# Mutating a minibinder against a family 2 glycosyltransferase

The target is a glycosyltransferase family 2 protein from a Chloroflexota bacterium: MSSRTCPRLMTNSIAIVIPAHQEGDRITSVLEAIPKAVSGTSRVVVIVVDDGSTDGTSRAASQTGAIVLRHPVNLGAGAALRTGTEAALLLGADIVVHMDADGQHLPEDLPRLIAPLFAGADAATGIRAFGRPMPWLFIIGNRFLSWMTRVLFSLENPDTQCAYRAFWARCWPALRWDSRDYAFASEMLVRGQRSSVRWAIVPIRTVYLDRYKGTGLGDGVRIARKLVRWRILG

The starting binder has 82 residues: MTEERKNFLSFLIFILAYKGKPVEKLIKSNDGEAFDSIKKSLREEIDKDKKLSDSDKKKLKEAVDEITLKTYFKYLEDYIKA

The two are predicted to dock like this:
Amino acid sequence: MSSRTCPRLMTNSIAIVIPAHQEGDRITSVLEAIPKAVSGTSRVVVIVVDDGSTDGTSRAASQTGAIVLRHPVNLGAGAALRTGTEAALLLGADIVVHMDADGQHLPEDLPRLIAPLFAGADAATGIRAFGRPMPWLFIIGNRFLSWMTRVLFSLENPDTQCAYRAFWARCWPALRWDSRDYAFASEMLVRGQRSSVRWAIVPIRTVYLDRYKGTGLGDGVRIARKLVRWRILG
Amino acid sequence: MTEERKNFLSFLIFILAYKGKPVEKLIKSNDGEAFDSIKKSLREEIDKDKKLSDSDKKKLKEAVDEITLKTYFKYLEDYIKA
């Protein structure tokens, strides 16, 4: 049976996976800003993974209609995103998006992040090119880690620590990481490179609303050591 | 999806993914002894985890102990069918 008016845009489901920890005061506005429809998809499902919060995070997220999965304790952003991605696959998502819960990733950038997947890319990763500038020490550390990834793995990504990403669900086995902490952001790229995943680089805006969350300076050193280890041991 | 089912699923997926093992590998180990061996290994790994407090370790081990092979397959089958 032929389809004359049913383009691929209307058959793909998208799951937006959001790790959250102690975000009870911000998560509602983040979730409400997520578009109900995204061009190229037929259904948008939001999955929040509450990584052991003790505040109203789960309740606030659930009231927006999001699917809320909860870890018994705080395990780290890498563990939370892995849990949510596994759930997205079990729900039959065609496309998975990773987005933070603290307002640093703008839901308005979703259509731009996803668009390359319909133009032949396997995955798309954000780079922070718009909005408020990062602290300078963070910029230097980030550029060093991106340079290391380029040298060690031939991976061309100027912002390897930006975790605003989208990918076809079929690519998950090639991208799936073991790290529980923020090292997952580098690990995902390294594993994808080794499996010949075709990445698109997408400029996105990020906002630093209050205190820094994510990769700190000590985490940068730890990630650098892991990059060397992954190059040597595979 | 009911609230109990969502809570159970998040619990199950977290436990299965804790050390990076995919859910599919655990499904294929439907031997009762293999499943119990995996739970014992998880409890040992939780005990060795230096980033977790003693209270967090206790909560995680209680969560592992609540999972049975029959409960796991029942809810996973229901989840896949939905």

The target site includes a strand (I67 to H71), the following loop (P72, V73, L75) and a helix (A79 to L91), with R176 and R180 nearby. The binder's helix 1 spans strand, loop and helix, its helix 4 covers P72 and V73, and its helix 5 meets L90 and L91. All structures and binding outcomes here are computed predictions, not measurements.

Each round mutates the baseline, the best binder so far.

## Round 1: P22->L, D56->N

P22->L with D56->N comes out behind in the prediction. Binder P22 grazed target R176, and binder D56 rested on target V73. The variant cannot be placed confidently, leaving the cause unclear.

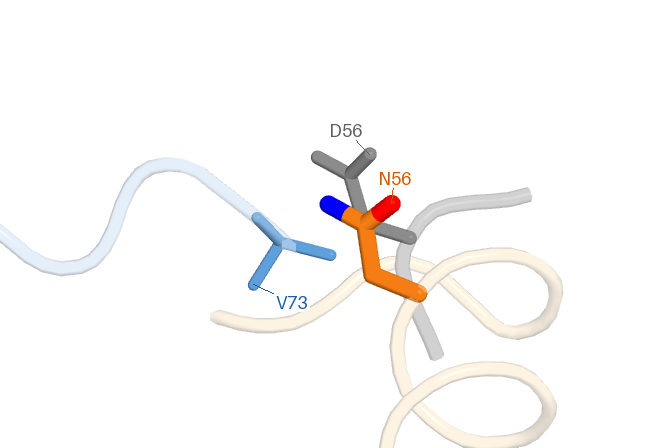
D56->N beside target V73, with the old side chain gray, the new one orange and target residues blue. The close-ups each come from a single predicted structure, whose polar contacts are dashed; the text follows the consensus of the predictions, so the two can differ.

## Round 2: S10->G, Y18->N, K81->G

S10->G, Y18->N and K81->G are expected to enhance affinity greatly, and all enter the baseline. Binder S10 lay against target L69 and R70, hydrogen-bonding to the latter's backbone; glycine only skims that strand. Binder K6 now forms a backbone-to-backbone hydrogen bond with R70, while binder A63 and I80 reach target P72 and L90, respectively.

Removing a side chain may let helix 1 settle closer, though no mutation is isolated. Binder N18 hydrogen-bonds to target R82, as the tyrosine's backbone did, but loses the packing on target R180. Position 81 makes no lasting contact.

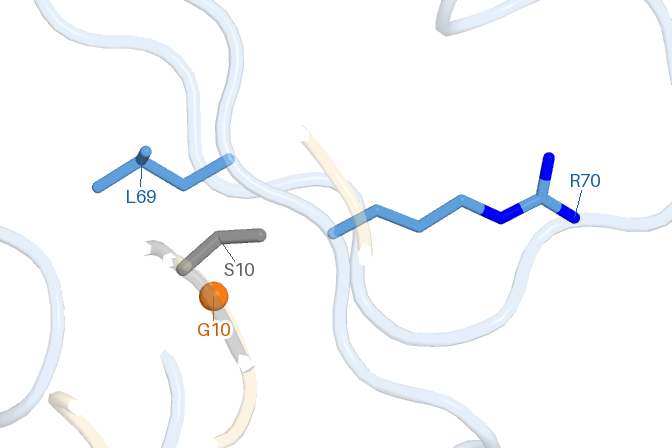
S10->G beside target L69 and R70.

## Round 3: F11->Y, G20->N, D56->E

With F11->Y, G20->N and D56->E, the design is predicted to bind much more weakly. Binder positions 11 and 56 still meet target P72 and V73, while position 20 stops brushing target R176. Binder K51 approaches the similarly charged target R222, but these changes hardly explain so large a drop.

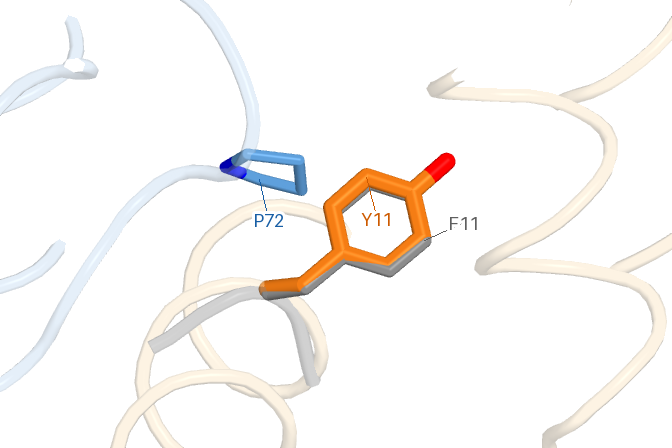
F11->Y beside target P72.

## Round 4: F11->Y, Y79->W, I80->A

F11->Y, Y79->W and I80->A come out far behind in the prediction. Tryptophan reaches target I67 and L69 but loses tyrosine's hydrogen bond to the target A87 backbone, and alanine no longer reaches target L90. Binder Y11 stays on target P72, which binder A63 leaves. A loosened helix 5 may contribute.

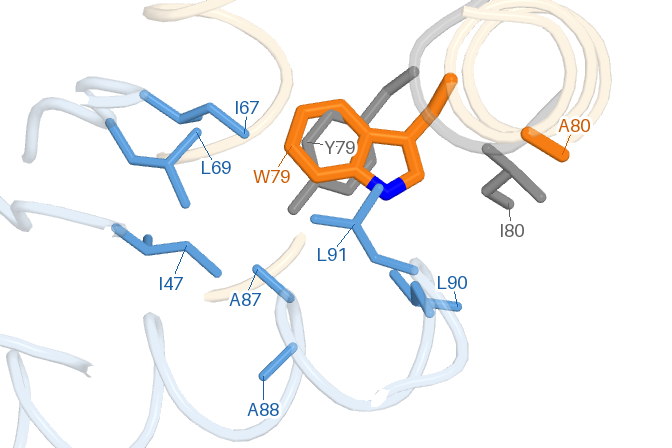
Y79->W and I80->A near target I67, L69, A87, L90 and L91.

## Round 5: V23->E, K51->H

V23->E and K51->H are expected to reduce affinity. Glutamate gives up valine's hydrophobic contact with target L90, a plausible cost. Histidine grazes target R180 and removes a positive charge near target K226, apparently without compensating.

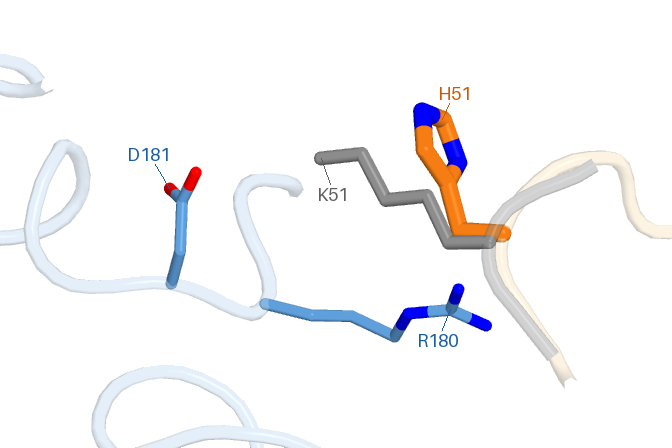
K51->H near target R180 and D181.

## Round 6: V23->I, L60->Q

The V23->I, L60->Q variant is predicted to bind far more weakly and has no reliable placement. Binder V23 touched target L90, and binder L60 covered target P72 and V73. Polar glutamine probably suits that nonpolar loop poorly, although either mutation could be responsible.

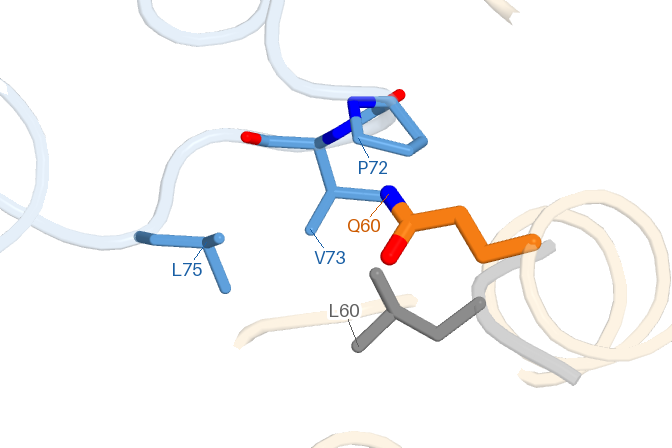
L60->Q laid onto the earlier pose, with target P72, V73 and L75.

## Round 7: F11->Y, A17->L, K21->Y

The prediction puts F11->Y, A17->L and K21->Y behind the baseline. Leucine keeps target E86 but trades packing on target R82 for a backbone hydrogen bond to target R176. Binder I13, A63 and I80 each lose packing, suggesting that added bulk disturbs the fit. Binder Y11 retains target P72, and position 21 stays off the target.

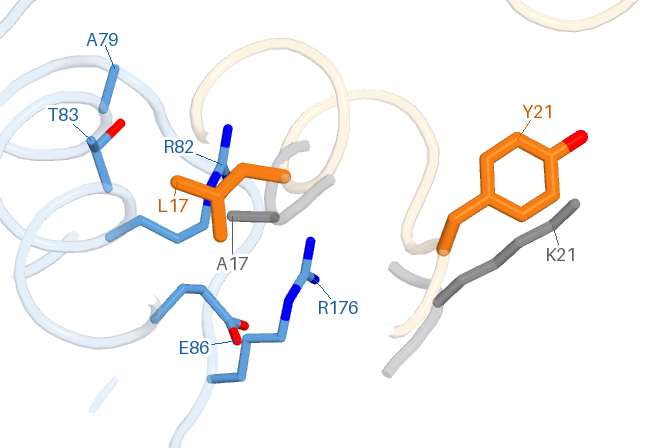
A17->L and K21->Y with target R82, E86 and R176.

## Round 8: L9->V, I13->L, K51->Y

Weaker binding is predicted for L9->V, I13->L and K51->Y. Binder I13 nestled among target T83, E86, A87 and L90; leucine keeps only A87, so branching pattern may matter. Valine sits more firmly on target L69, binder Y79 shifts from target L90 to I67, and binder Y51 finds no stable partner.

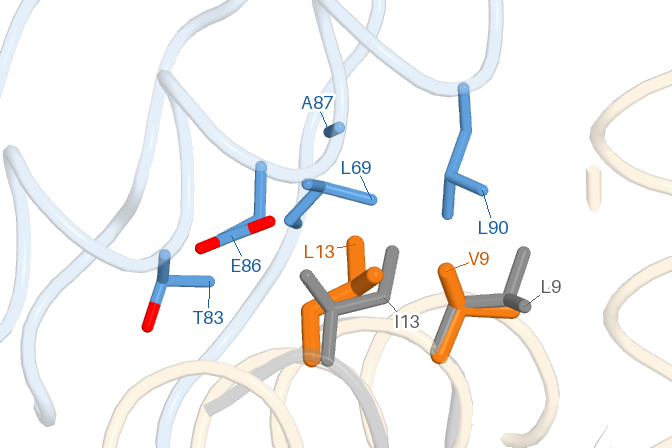
I13->L and L9->V with target L69, T83, E86, A87 and L90.

## Round 9: G10->N, F14->M

G10->N and F14->M are expected to reduce affinity sharply, and no trustworthy pose emerges. Binder G10 lay close to the target strand, while binder F14 pressed against target H71, L75 and A79. Crowding at position 10, loss of the ring, or both could explain this.

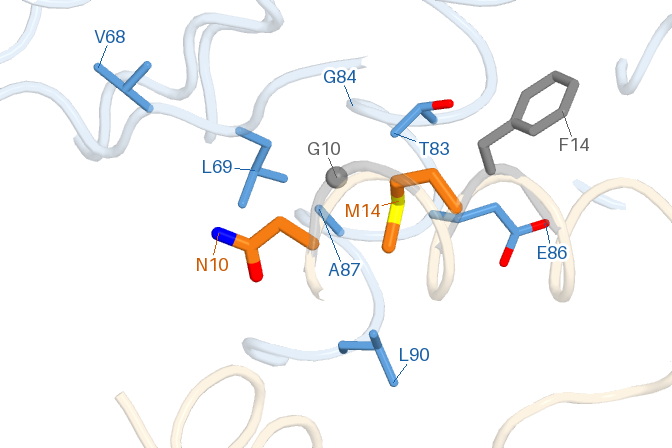
F14->M and G10->N laid onto the earlier pose, with target V68, L69, T83 and A87.

## Round 10: A17->L, K21->E

A17->L with K21->E comes out behind in the prediction. Leucine again exchanges target R82 for R176, and binder I80 again leaves target L90. Since position 21 has no lasting contact, leucine is the likelier cause.

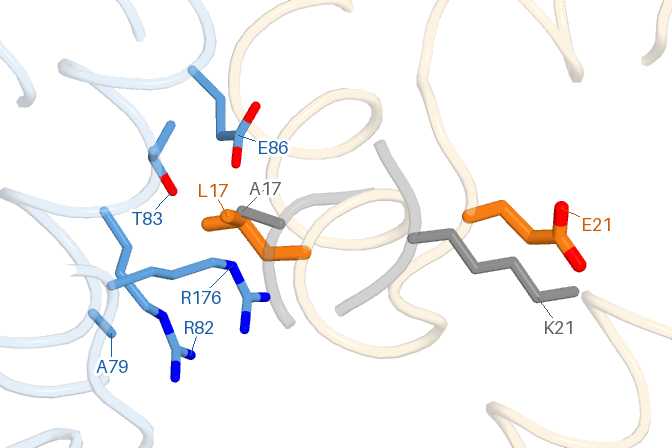
A17->L and K21->E with target R82, E86 and R176.

## Round 11: F14->Y, V23->L, Y79->H

Together, F14->Y, V23->L and Y79->H give much weaker predicted binding. Tyrosine preserves position 14's contacts, but binder L23 loses target L90, and binder H79 loses both the hydrogen bond and the packing around target A87, L90 and L91. Uncovering that hydrophobic patch seems costly.

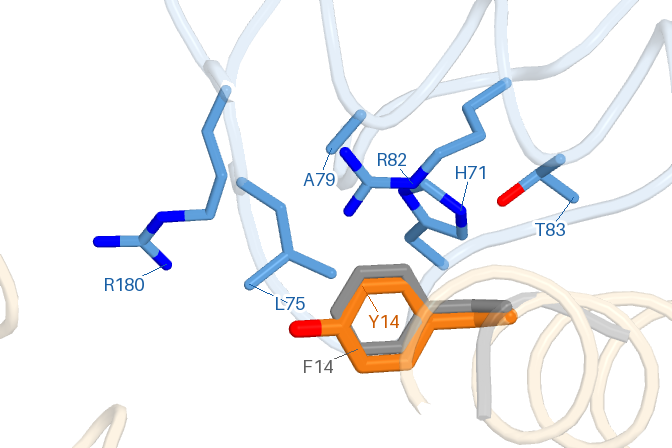
F14->Y beside target H71, L75 and A79.

## Round 12: L9->F, I13->H

L9->F and I13->H are expected to reduce affinity. Phenylalanine, like leucine, merely brushes target L69. Histidine keeps only target T83, again suggesting that isoleucine fits this helix better. Binder N18 and A63 also lose target R82 and P72, respectively.

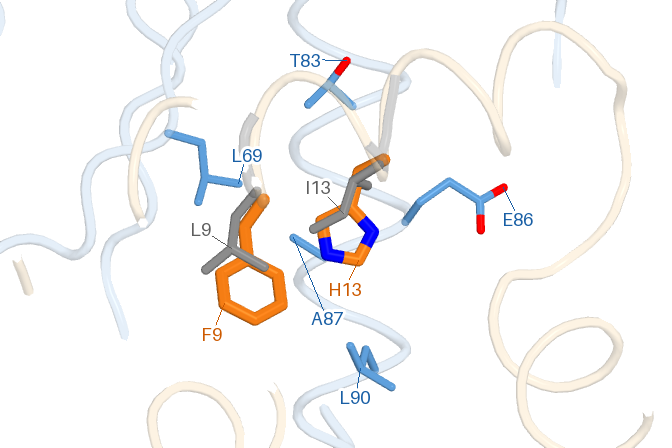
I13->H and L9->F with target L69, T83, E86, A87 and L90.

## Round 13: N7->T, A82->Q

With N7->T and A82->Q, the design is predicted to bind more tightly and becomes the baseline. Asparagine grazed target R70, whereas threonine rests on target P72, perhaps through its methyl group. Binder E3 and K6 gain hydrogen bonds to target S58, and K6 packs against R70. Glutamine adds light contact with target I67 and L91, so either mutation may contribute.

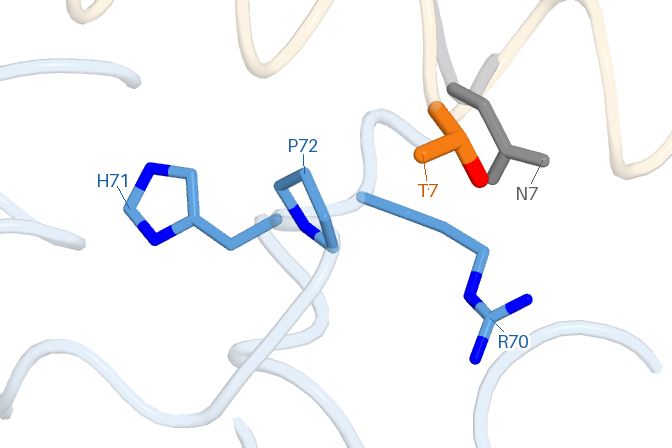
N7->T beside target R70, H71 and P72.

## Round 14: K6->M, A17->V

K6->M and A17->V fall behind the new baseline in the prediction. Methionine keeps lysine's strand contacts but loses its hydrogen bonds to target S58 and S62; binder E3 also loses S58. Valine adds packing on target R82. Lost polar contacts or extra bulk at position 17 could be responsible.

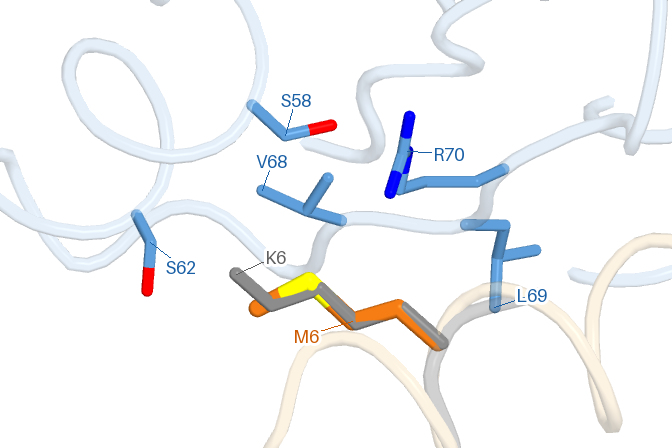
K6->M with target S58, S62, V68 and R70.

## Round 15: T7->K, Y79->F, Q82->L

T7->K, Y79->F and Q82->L come out about level in the prediction and are not kept. Phenylalanine retains target A87, L90 and L91 without the hydrogen bond, suggesting that the ring matters more than the hydroxyl. Lysine trades target P72 for packing on R70 despite their like charges, and leucine remains peripheral.

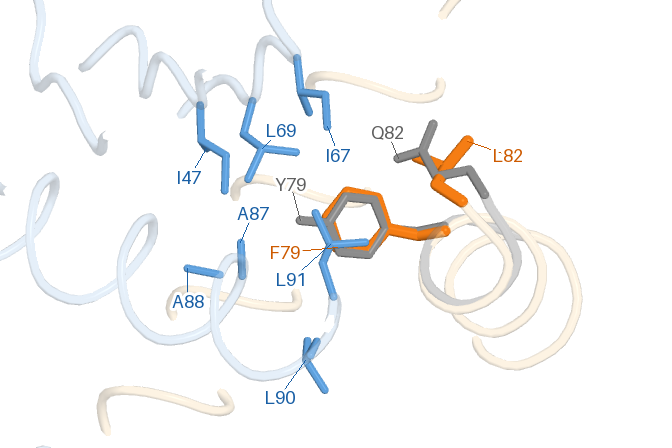
Y79->F and Q82->L near target I67, A87, L90 and L91.

## Round 16: F11->Y, F14->L, I80->F

F11->Y, F14->L and I80->F are expected to reduce affinity greatly. Leucine loses target H71, L75 and A79, and the pose shifts, consistent with binder F14 acting as an anchor. Position 80 moves from target L90 to I67 and L91. Binder Y11 keeps target P72, but binder E3 and K6 release target S58, and E3 loses its salt bridge to target R70.

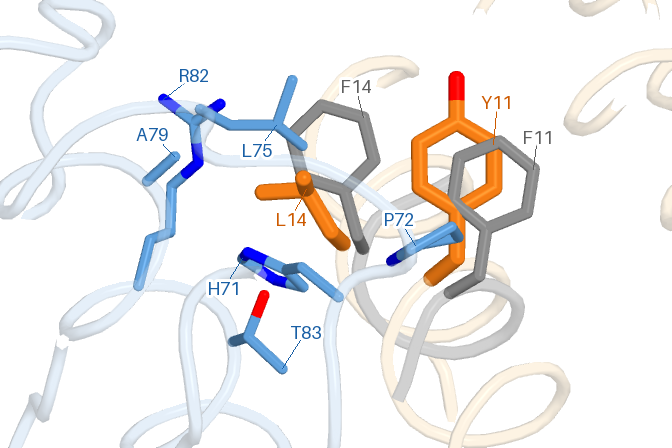
F14->L and F11->Y with target H71, P72, L75 and A79.

## Round 17: K6->E, I80->M

K6->E and I80->M leave predicted affinity about unchanged, so the baseline stands. Glutamate keeps the packing on target V68 and R70 and the backbone bond, while methionine holds target L90. The bonds to target S58 and S62 disappear, so they may be dispensable, which points toward valine as round 14's problem.

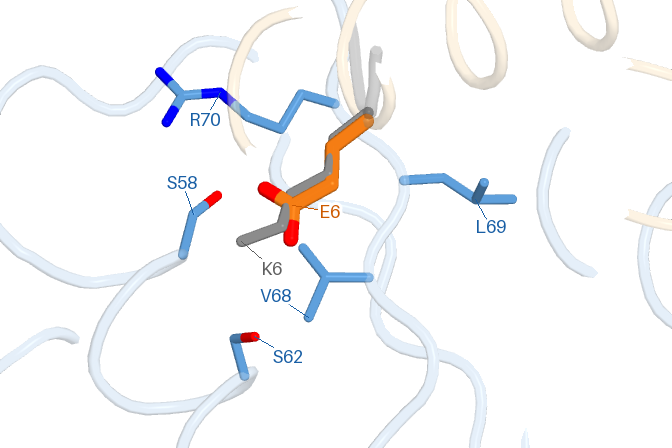
K6->E with target S58, S62, V68 and R70.

## Round 18: K51->D, I80->M

K51->D with I80->M roughly ties the baseline in the prediction and is not adopted. Aspartate replaces a like-charge approach to target R222 with a salt bridge to target R180, and methionine again holds target L90. The contacts do not explain why better charge pairing brings no gain.

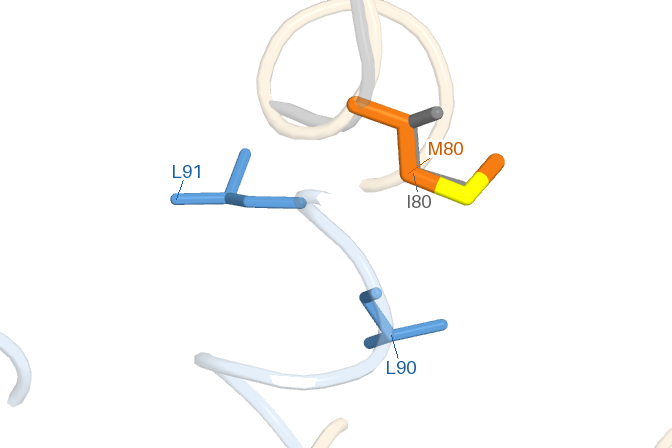
I80->M beside target L90 and L91.

## The resulting design

The best design comes from round 13, carries N7->T, S10->G, Y18->N, K81->G and A82->Q, and is predicted to bind far more tightly than the start: MTEERKTFLGFLIFILANKGKPVEKLIKSNDGEAFDSIKKSLREEIDKDKKLSDSDKKKLKEAVDEITLKTYFKYLEDYIGQ

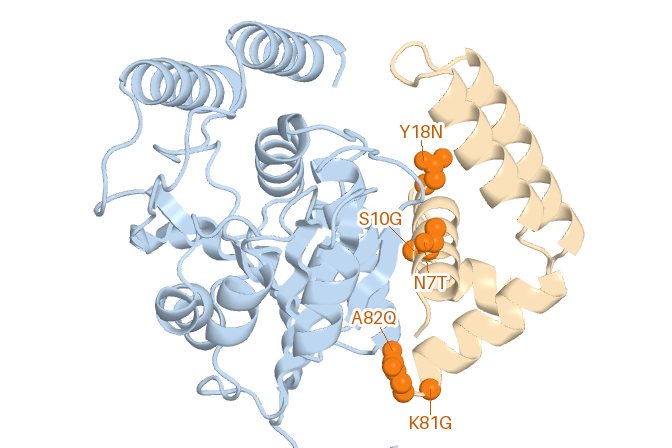
The final complex, with the target pale blue, the binder pale orange and side chains that differ from the start as orange spheres.

## What this target wants

The predictions favor a closely seated helix 1: glycine at binder position 10, isoleucine at 13 against the target helix, phenylalanine at 14 and a small alanine at 17. At binder position 6, the backbone bond and strand packing appear more important than charge.

They also favor hydrophobic cover on two patches. Binder F11, L60 and A63 cover the target's P72 and V73 loop. Around target L90, the preferred binder residues are valine at 23, tyrosine or phenylalanine at 79, and isoleucine or methionine at 80.

The predictions discourage bulk at binder positions 10 and 17, polar residues at 13, 23 and 60, and losing the ring at 14. Every variant with F11->Y also falls behind, though the contacts do not show why. Because mutations always came in groups, each preference remains an inference.